Biochemist: The target is the K(+)/H(+) antiporter subunit KhtT from Bacillota, possibly just one domain of it: MINGKSEAQYQTIARDIASRIINNEWVENQMISGRSLLSSEYNVSPETIRRALALLSDMKVVSIKKNVGVYILSIDNAKRYLSAFDETKNQRDMQNELKQLIEKNSIINKRMHELLSMLIKSQNTISYIKSRFPDYEVKISSDSKLIGKNIGSIRFWQNTQATIIAIKRGQSVIISPGPDAELYENDTVVFVGSSSAVEKVHLYLNG

The starting antibody Fv, numbered sequentially along each chain, is: VH: EVQLQQSGPELVKPGASVKISCKASGYTFTSYAINWVKQSHGKNLEWIGLINPRDDIIRYNQKFKGKATLTVDKSSRTAYMELLSLTSEDSAVYYCARFVRFPSNKDVWGAGTTVTVSS VL: DIQMTQTTSSLSASLGDRVTISCRASQDIKNLLHWYQQKPDGTVNLLIFYASNLQSGVPSRFSGSGSGTDYSLTISNLEQEDIATYFCQQNYGGGSTFGGGTKLEIK

Co-folded model of the target and the binder:
Amino acid sequence: MINGKSEAQYQTIARDIASRIINNEWVENQMISGRSLLSSEYNVSPETIRRALALLSDMKVVSIKKNVGVYILSIDNAKRYLSAFDETKNQRDMQNELKQLIEKNSIINKRMHELLSMLIKSQNTISYIKSRFPDYEVKISSDSKLIGKNIGSIRFWQNTQATIIAIKRGQSVIISPGPDAELYENDTVVFVGSSSAVEKVHLYLNG
Amino acid sequence: EVQLQQSGPELVKPGASVKISCKASGYTFTSYAINWVKQSHGKNLEWIGLINPRDDIIRYNQKFKGKATLTVDKSSRTAYMELLSLTSEDSAVYYCARFVRFPSNKDVWGAGTTVTVSS
Amino acid sequence: DIQMTQTTSSLSASLGDRVTISCRASQDIKNLLHWYQQKPDGTVNLLIFYASNLQSGVPSRFSGSGSGTDYSLTISNLEQEDIATYFCQQNYGGGSTFGGGTKLEIK
């Protein structure tokens, strides 16, 4: 298993055969085994071996001679096969790690907003915020094109010159929503900015 | 199930030779190479070489050419390593191993054979 | 010849900690890098193969990463049974080469 995604058995076997070739377990032009013997060696189905050998044959690492066996064509091509596989795998590993980090960050942000909401239910905290920063509210209409998008992707400030400070969603309030916060139908966006930004926000969310 | 059973400890004099055995069971002996590894002072691992019992193909680490000789006996499913002209630097634990990089648990090591070269 | 360097020879950590063991190759080994655990009784087990593939039966708290010349083994949520010496191994060229090992102790 690689970073939350499993490598298919035939890919693992192809990689194993290639590594055995470059480690000089076999030499070029040597016939190693027929497909049935390889199936027994790896304890997998003949179809799995066929798929593994096809990967190696496509890269000219081996030559498959039907009903005879598998020949080693090129150690250099075995090295090239492993290099190509590793680069693609490294990119997938980086993508998987990024996805995991984004998910963890979302969980942390959710917990932070839960704690802030509990603190803001204090009468003094809520009263202080409202008295110091006159805010404006715009409800997202049910036909808004921005429903389902996150705040980061819609570039809210760039399009409105307003700063989102909260999202009202039913009975709850999301304070200082992060860029991953999605906009839902009937959310109320709470923001600060000039009075002229109110019209821009309204048009941007509902226009 | 898959096992590599190694011969017992050896106490030998400098200049002598020793032959270590590694008996395989639980798998088709000719399907996998047997690798030999030296562990000095309980820490440093050095690959000695491999022997493929199907074709008797042998590969040695350059350091161990002339020191180690690898053989197999297919009928007894046993791999052997002979160490020649022993010195105190050859005192170590020697492992045989079947290296298989596949999701099932087919990478298997023997328990090791301790060789002590006394002065 | 390809040299494998584990610069940390011993490491102490507490139960539940996350530790990272590093391994560096003298040249690009194309992710043909494997991690072994040697228990105090001498038993050797493969943990990770091809840099990041978890061997069957190995706990998911073990993970491998890296590419090119720099590789790491990460053990999250350390348990008492993780007391062992950890070796990296390459099989890209010149046969197999092992790192010097990193002994893990738990306080």

Structural biologist: All the complexes here are models, and the binding outcomes are predicted from them rather than measured.

Biochemist: How would you describe the impact of VH L50T on binding?

Structural biologist: Negligible, by prediction, so the starting design remains the incumbent. In CDR-H2, leucine rests against target E25, while the shorter threonine finds no lasting partner. VH R54 also loses its hold on target M31 and I32, and VL Y92 leaves target I22. These contacts seem dispensable here.

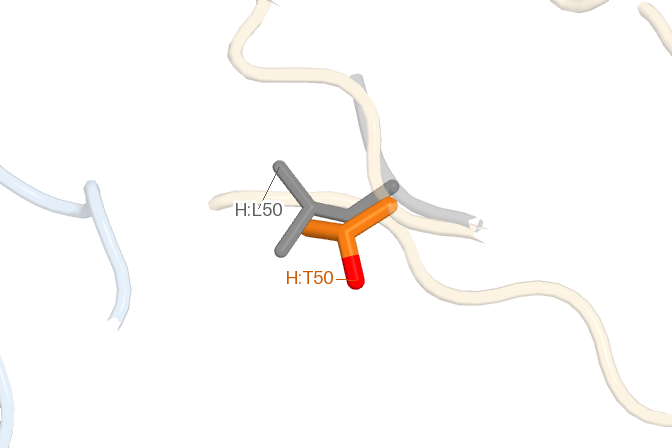
VH L50T with the old binder laid onto the new pose, old side chain gray and new orange; target residues, blue in close-ups, are too distant to appear. Here and below, any dashes link polar atoms that lie close in one sampled model; the description keeps to bonds found in a majority of the models.

Biochemist: Would a variant with VH A33S and VL Y92R bind less well than the incumbent?

Structural biologist: Yes, it is predicted to bind less well, so neither mutation stays. The CDR-H1 alanine sits against target E25, and the CDR-L3 tyrosine against target I22 and K79. The variant has no reliable modeled placement, so I can't describe new contacts or divide the blame.

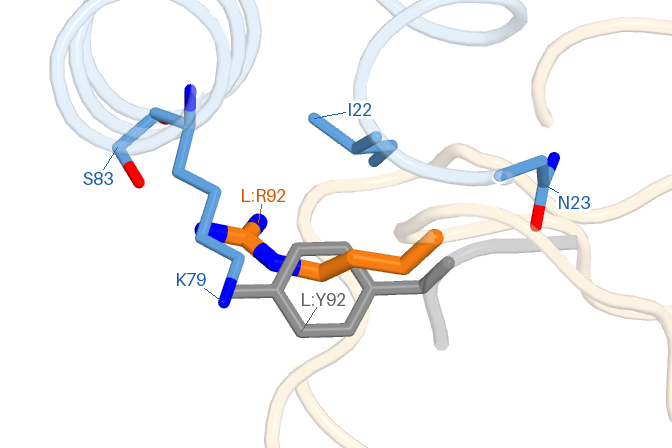
VL Y92R, with the variant laid onto the earlier design's pose, beside target I22, N23, K79 and S83.

Biochemist: What's the effect of VL N31S?

Structural biologist: Positive, in the prediction, making this the new incumbent. The CDR-L1 asparagine merely leans on target D86, whereas serine hydrogen-bonds to it. A short hydroxyl side chain probably suits that carboxylate's position, enough to outweigh the like-charged VL D28 now lying near it.

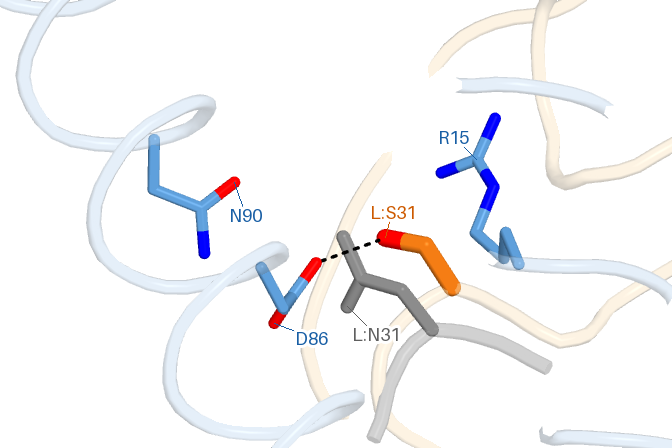
VL N31S with target R15, D86 and N90.

Biochemist: Is the variant with VH Y32F and VL K30V going to bind worse?

Structural biologist: No, the prediction is better, and both join the incumbent. In CDR-H1, phenylalanine lies against target R20 and E41 just as tyrosine does, so the hydroxyl looks unnecessary. In CDR-L1, valine keeps lysine's packing against target S83 and D86. VH R54 gains a hydrogen bond to target S33. Such similar contacts don't clearly explain the gain or say which mutation supplies it.

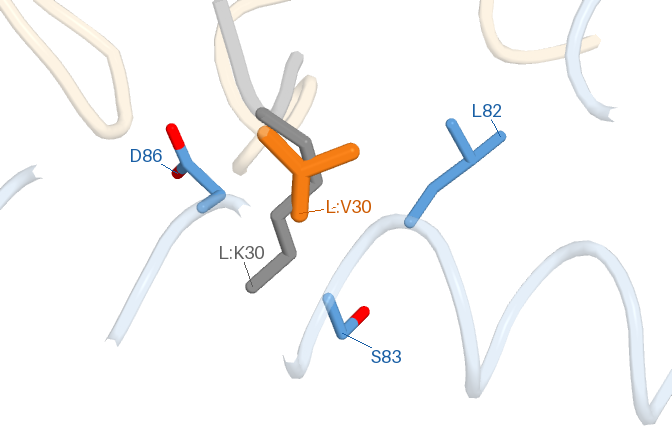
VL K30V with target L82, S83 and D86.

Biochemist: How would you describe the impact of VH R101Y with VL N91D?

Structural biologist: Strongly negative, most likely, going by the model, so the incumbent stands. The CDR-H3 arginine only grazes target T12 and D16. The CDR-L3 asparagine hydrogen-bonds to target S19 and, through its backbone, to target N23. The variant's placement is too uncertain to give contacts. Removing a positive charge and adding a negative one may suit this partly acidic surface poorly, but that is conjecture.

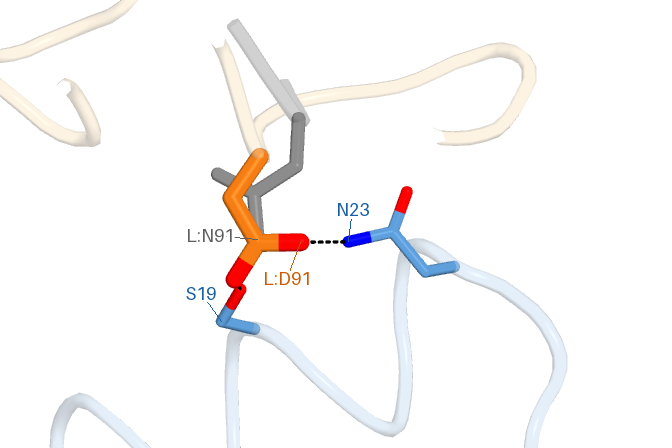
VL N91D with target S19 and N23.

Biochemist: Would VL Y92R alone bind less well than the incumbent?

Structural biologist: Yes, less well in the model, and it is dropped. Tyrosine packs against target I22, whereas arginine forms a salt bridge with target D16 and a hydrogen bond to target S19. Those sound attractive, but they belong to a different binding pose, which apparently offers less overall. This mutation could also account for the earlier setback with VH A33S.

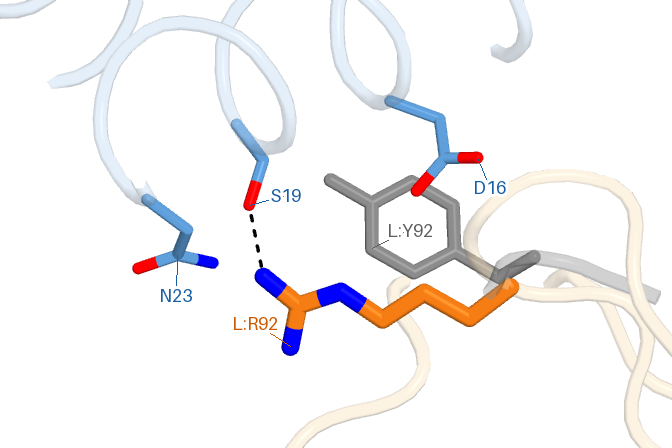
VL Y92R, with the old binder laid onto the new pose, beside target D16, S19 and N23.

Biochemist: What's the effect of VH A33G with VH S104A?

Structural biologist: Neutral, as computed, leaving the incumbent unchanged. Glycine barely reaches target E25, which alanine packs against. In CDR-H3, replacing serine removes the hydroxyl that bonds to the backbone of target Y42, leaving only a glancing contact. Hydrogen bonds from VH R54 to target S33 and VH R59 to target N24 also disappear. The contacts don't explain why this costs so little.

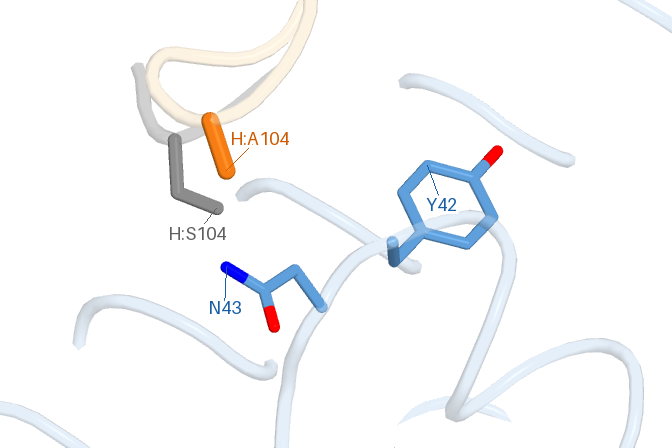
VH S104A with target Y42 and N43.

Biochemist: Is the variant with VH S104Y and VL S52Y going to bind worse?

Structural biologist: No, it is expected to bind about equally, so neither is adopted. The VH tyrosine gives up serine's bond to target Y42 and just brushes target Q9 and N43. In CDR-L2, where serine hardly reaches target K89, tyrosine packs against target K5 and K89 and hydrogen-bonds to target R15. Neighboring VL residues add packing too, while VH R54 loses its bond to target S33. Gains and losses may cancel.

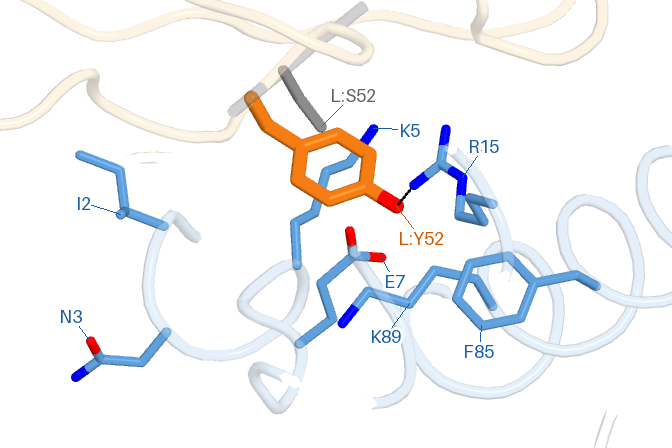
VL S52Y with target residues including K5, E7, R15, F85 and K89.

Biochemist: How would you describe the impact of VH F102V with VL N53D?

Structural biologist: Positive, most likely: the prediction improves, and both enter the incumbent. In the preceding incumbent, the CDR-H3 phenylalanine packs only against target Y42. Valine nestles among target T12, I13, D16 and Y42, while VH S104 gains packing and a backbone hydrogen bond with target N43, and VH R54 meets target I32. The CDR-L2 asparagine skims target E7 and R15; aspartate puts a like charge near E7. I suspect the compact valine seats its loop better, but no variant separates the mutations.

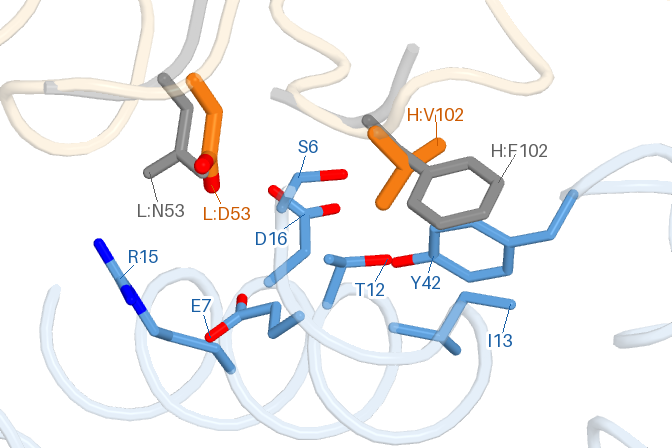
VH F102V and VL N53D with target residues including E7, T12, I13, R15, D16 and Y42.

Biochemist: Would VH I57V with VL Y92N bind less well than the incumbent?

Structural biologist: No, about as well by prediction, and the incumbent holds. The CDR-H2 isoleucine packs against target W26 and V27, whereas valine only skirts target N24, E25 and Q30. Asparagine reduces tyrosine's packing on target I22 to a light touch. VH R59 loses its bonds to target N23 and N24, and VL V30 leaves target L82. A new backbone bond from VL G93 to target N23 perhaps compensates.

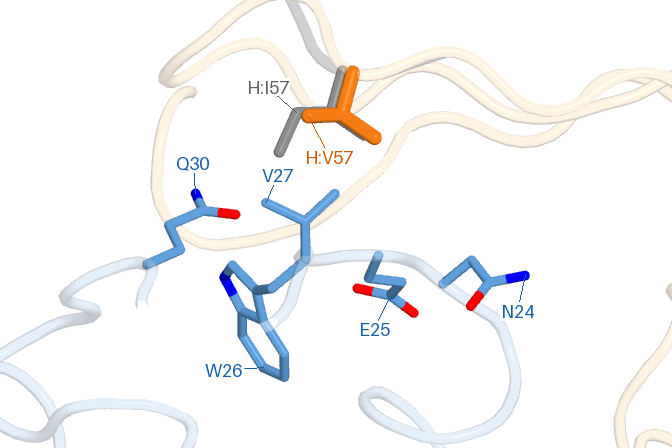
VH I57V with target N24, E25, W26, V27 and Q30.

Biochemist: What's the effect of VH R101Y alone?

Structural biologist: Negative, as modeled, so arginine stays. Both residues bond to target D16 through the backbone, but with tyrosine, VH R59 loses its bond to target N24 and VL N91 its backbone bond to target N23. The cost may be indirect, through loop positioning, or reflect losing positive charge near the acidic D16.

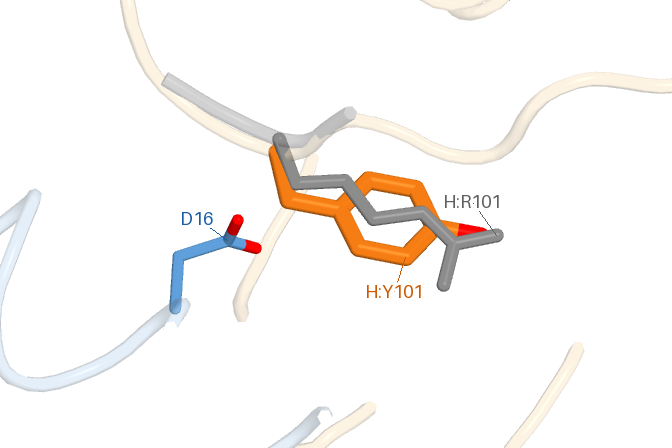
VH R101Y with target D16.

Biochemist: Is the VL N91L variant going to bind worse?

Structural biologist: Yes, worse is the prediction, so asparagine stays. Leucine packs against target N23, but the backbone hydrogen bond to it is gone, and a new contact between VH T28 and target L37 doesn't make up the difference. Asparagine may help hold CDR-L3 in a bonding position, which would also fit the poor result for the pair containing VL N91D.

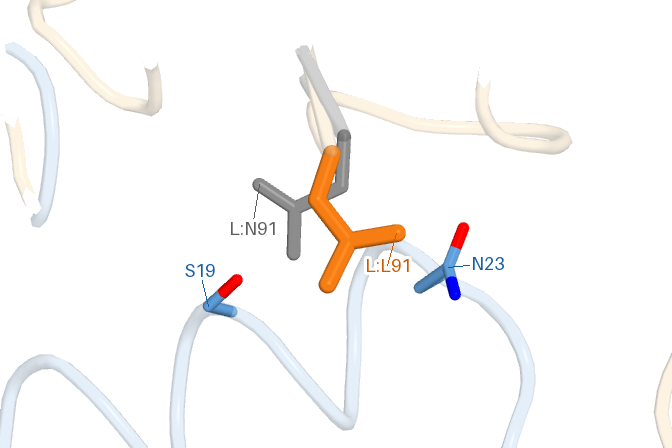
VL N91L with target S19 and N23.

Biochemist: How would you describe the impact of VH P103T with VH S104H?

Structural biologist: Strongly negative, most likely, in the prediction; neither is kept. In CDR-H3, proline touches target T12, while threonine packs against target T12, I13, D16 and Y42 and bonds to D16. Histidine, however, keeps none of serine's contacts with target Y42 and N43. The pose shifts: VH R101 gains a salt bridge to target D16 but nears the like-charged target R20, VH S31 loses its backbone bond to R20, and VH F32 leaves target R20 and E41. Since other replacements at VH 104 are tolerated, losing proline's rigidity is a plausible, unisolated cause.

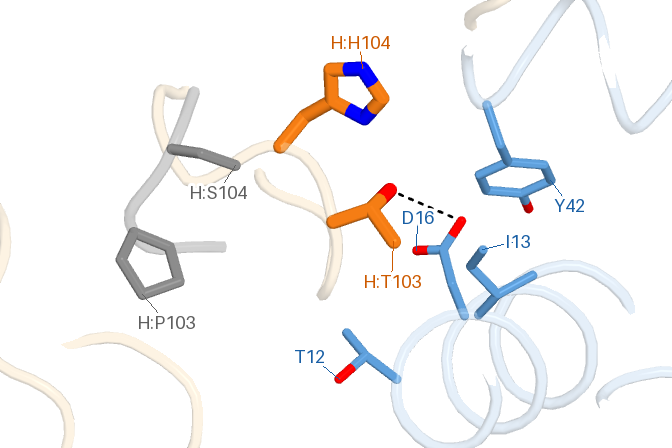
VH P103T and VH S104H, with the old binder laid onto the new pose, beside target T12, I13, D16 and Y42.

Biochemist: Would VL L32F with VL Y50F bind less well than the incumbent?

Structural biologist: Yes, far less well by prediction, so both are discarded. In CDR-L1, phenylalanine keeps leucine's packing on target S19 and L82 and adds target I22. In CDR-L2, tyrosine lies along target R15, D16 and S19 and hydrogen-bonds to D16; phenylalanine retains only R15. VL V30 also leaves target L82, and VH S104 stops packing on target N43. The missing hydroxyl is my suspect, though extra bulk at VL 32 could contribute.

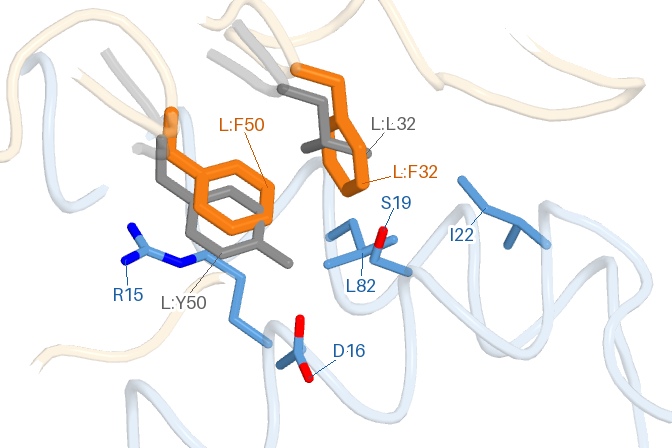
VL Y50F and VL L32F with target R15, D16, S19, I22 and L82.

Biochemist: Which design comes out best overall?

Structural biologist: The one carrying VH Y32F and F102V with VL K30V, N31S and N53D. It has a confidently modeled interface and is predicted to bind far better than the start: VH: EVQLQQSGPELVKPGASVKISCKASGYTFTSFAINWVKQSHGKNLEWIGLINPRDDIIRYNQKFKGKATLTVDKSSRTAYMELLSLTSEDSAVYYCARFVRVPSNKDVWGAGTTVTVSS VL: DIQMTQTTSSLSASLGDRVTISCRASQDIVSLLHWYQQKPDGTVNLLIFYASDLQSGVPSRFSGSGSGTDYSLTISNLEQEDIATYFCQQNYGGGSTFGGGTKLEIK

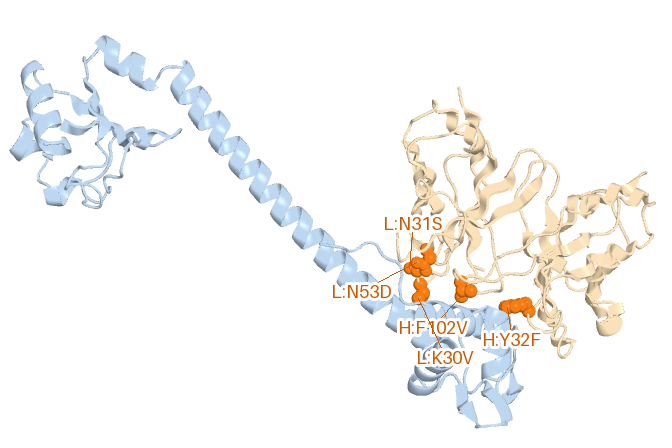
The final complex, with the target pale blue, the binder pale orange and side chains differing from the start as orange spheres.

Biochemist: What does this target want from a binder?

Structural biologist: The predictions favor a close fit along the target helix running from T12 to N23. Target D16 takes hydrogen bonds from the VL Y50 hydroxyl and the VH R101 backbone, and target N23 from the VL N91 backbone. Around them, the favored design has a compact hydrophobic residue at VH 102 beside proline at VH 103, an aromatic ring at VH 32 against target R20 and E41, and aliphatic residues at VL 30 and 32 against target L82. Target D86 suits a small hydroxyl at VL 31. Only that serine's gain is isolated; the others come in pairs.

The models disfavor tyrosine at VH 101, leucine at VL 91 and arginine at VL 92, and strongly disfavor the pairs VH R101Y with VL N91D, VH P103T with S104H, and VL L32F with Y50F. VH 50 and 57 appear forgiving of somewhat smaller side chains. Added contacts, even salt bridges, bring no predicted benefit in the variants where the pose moves.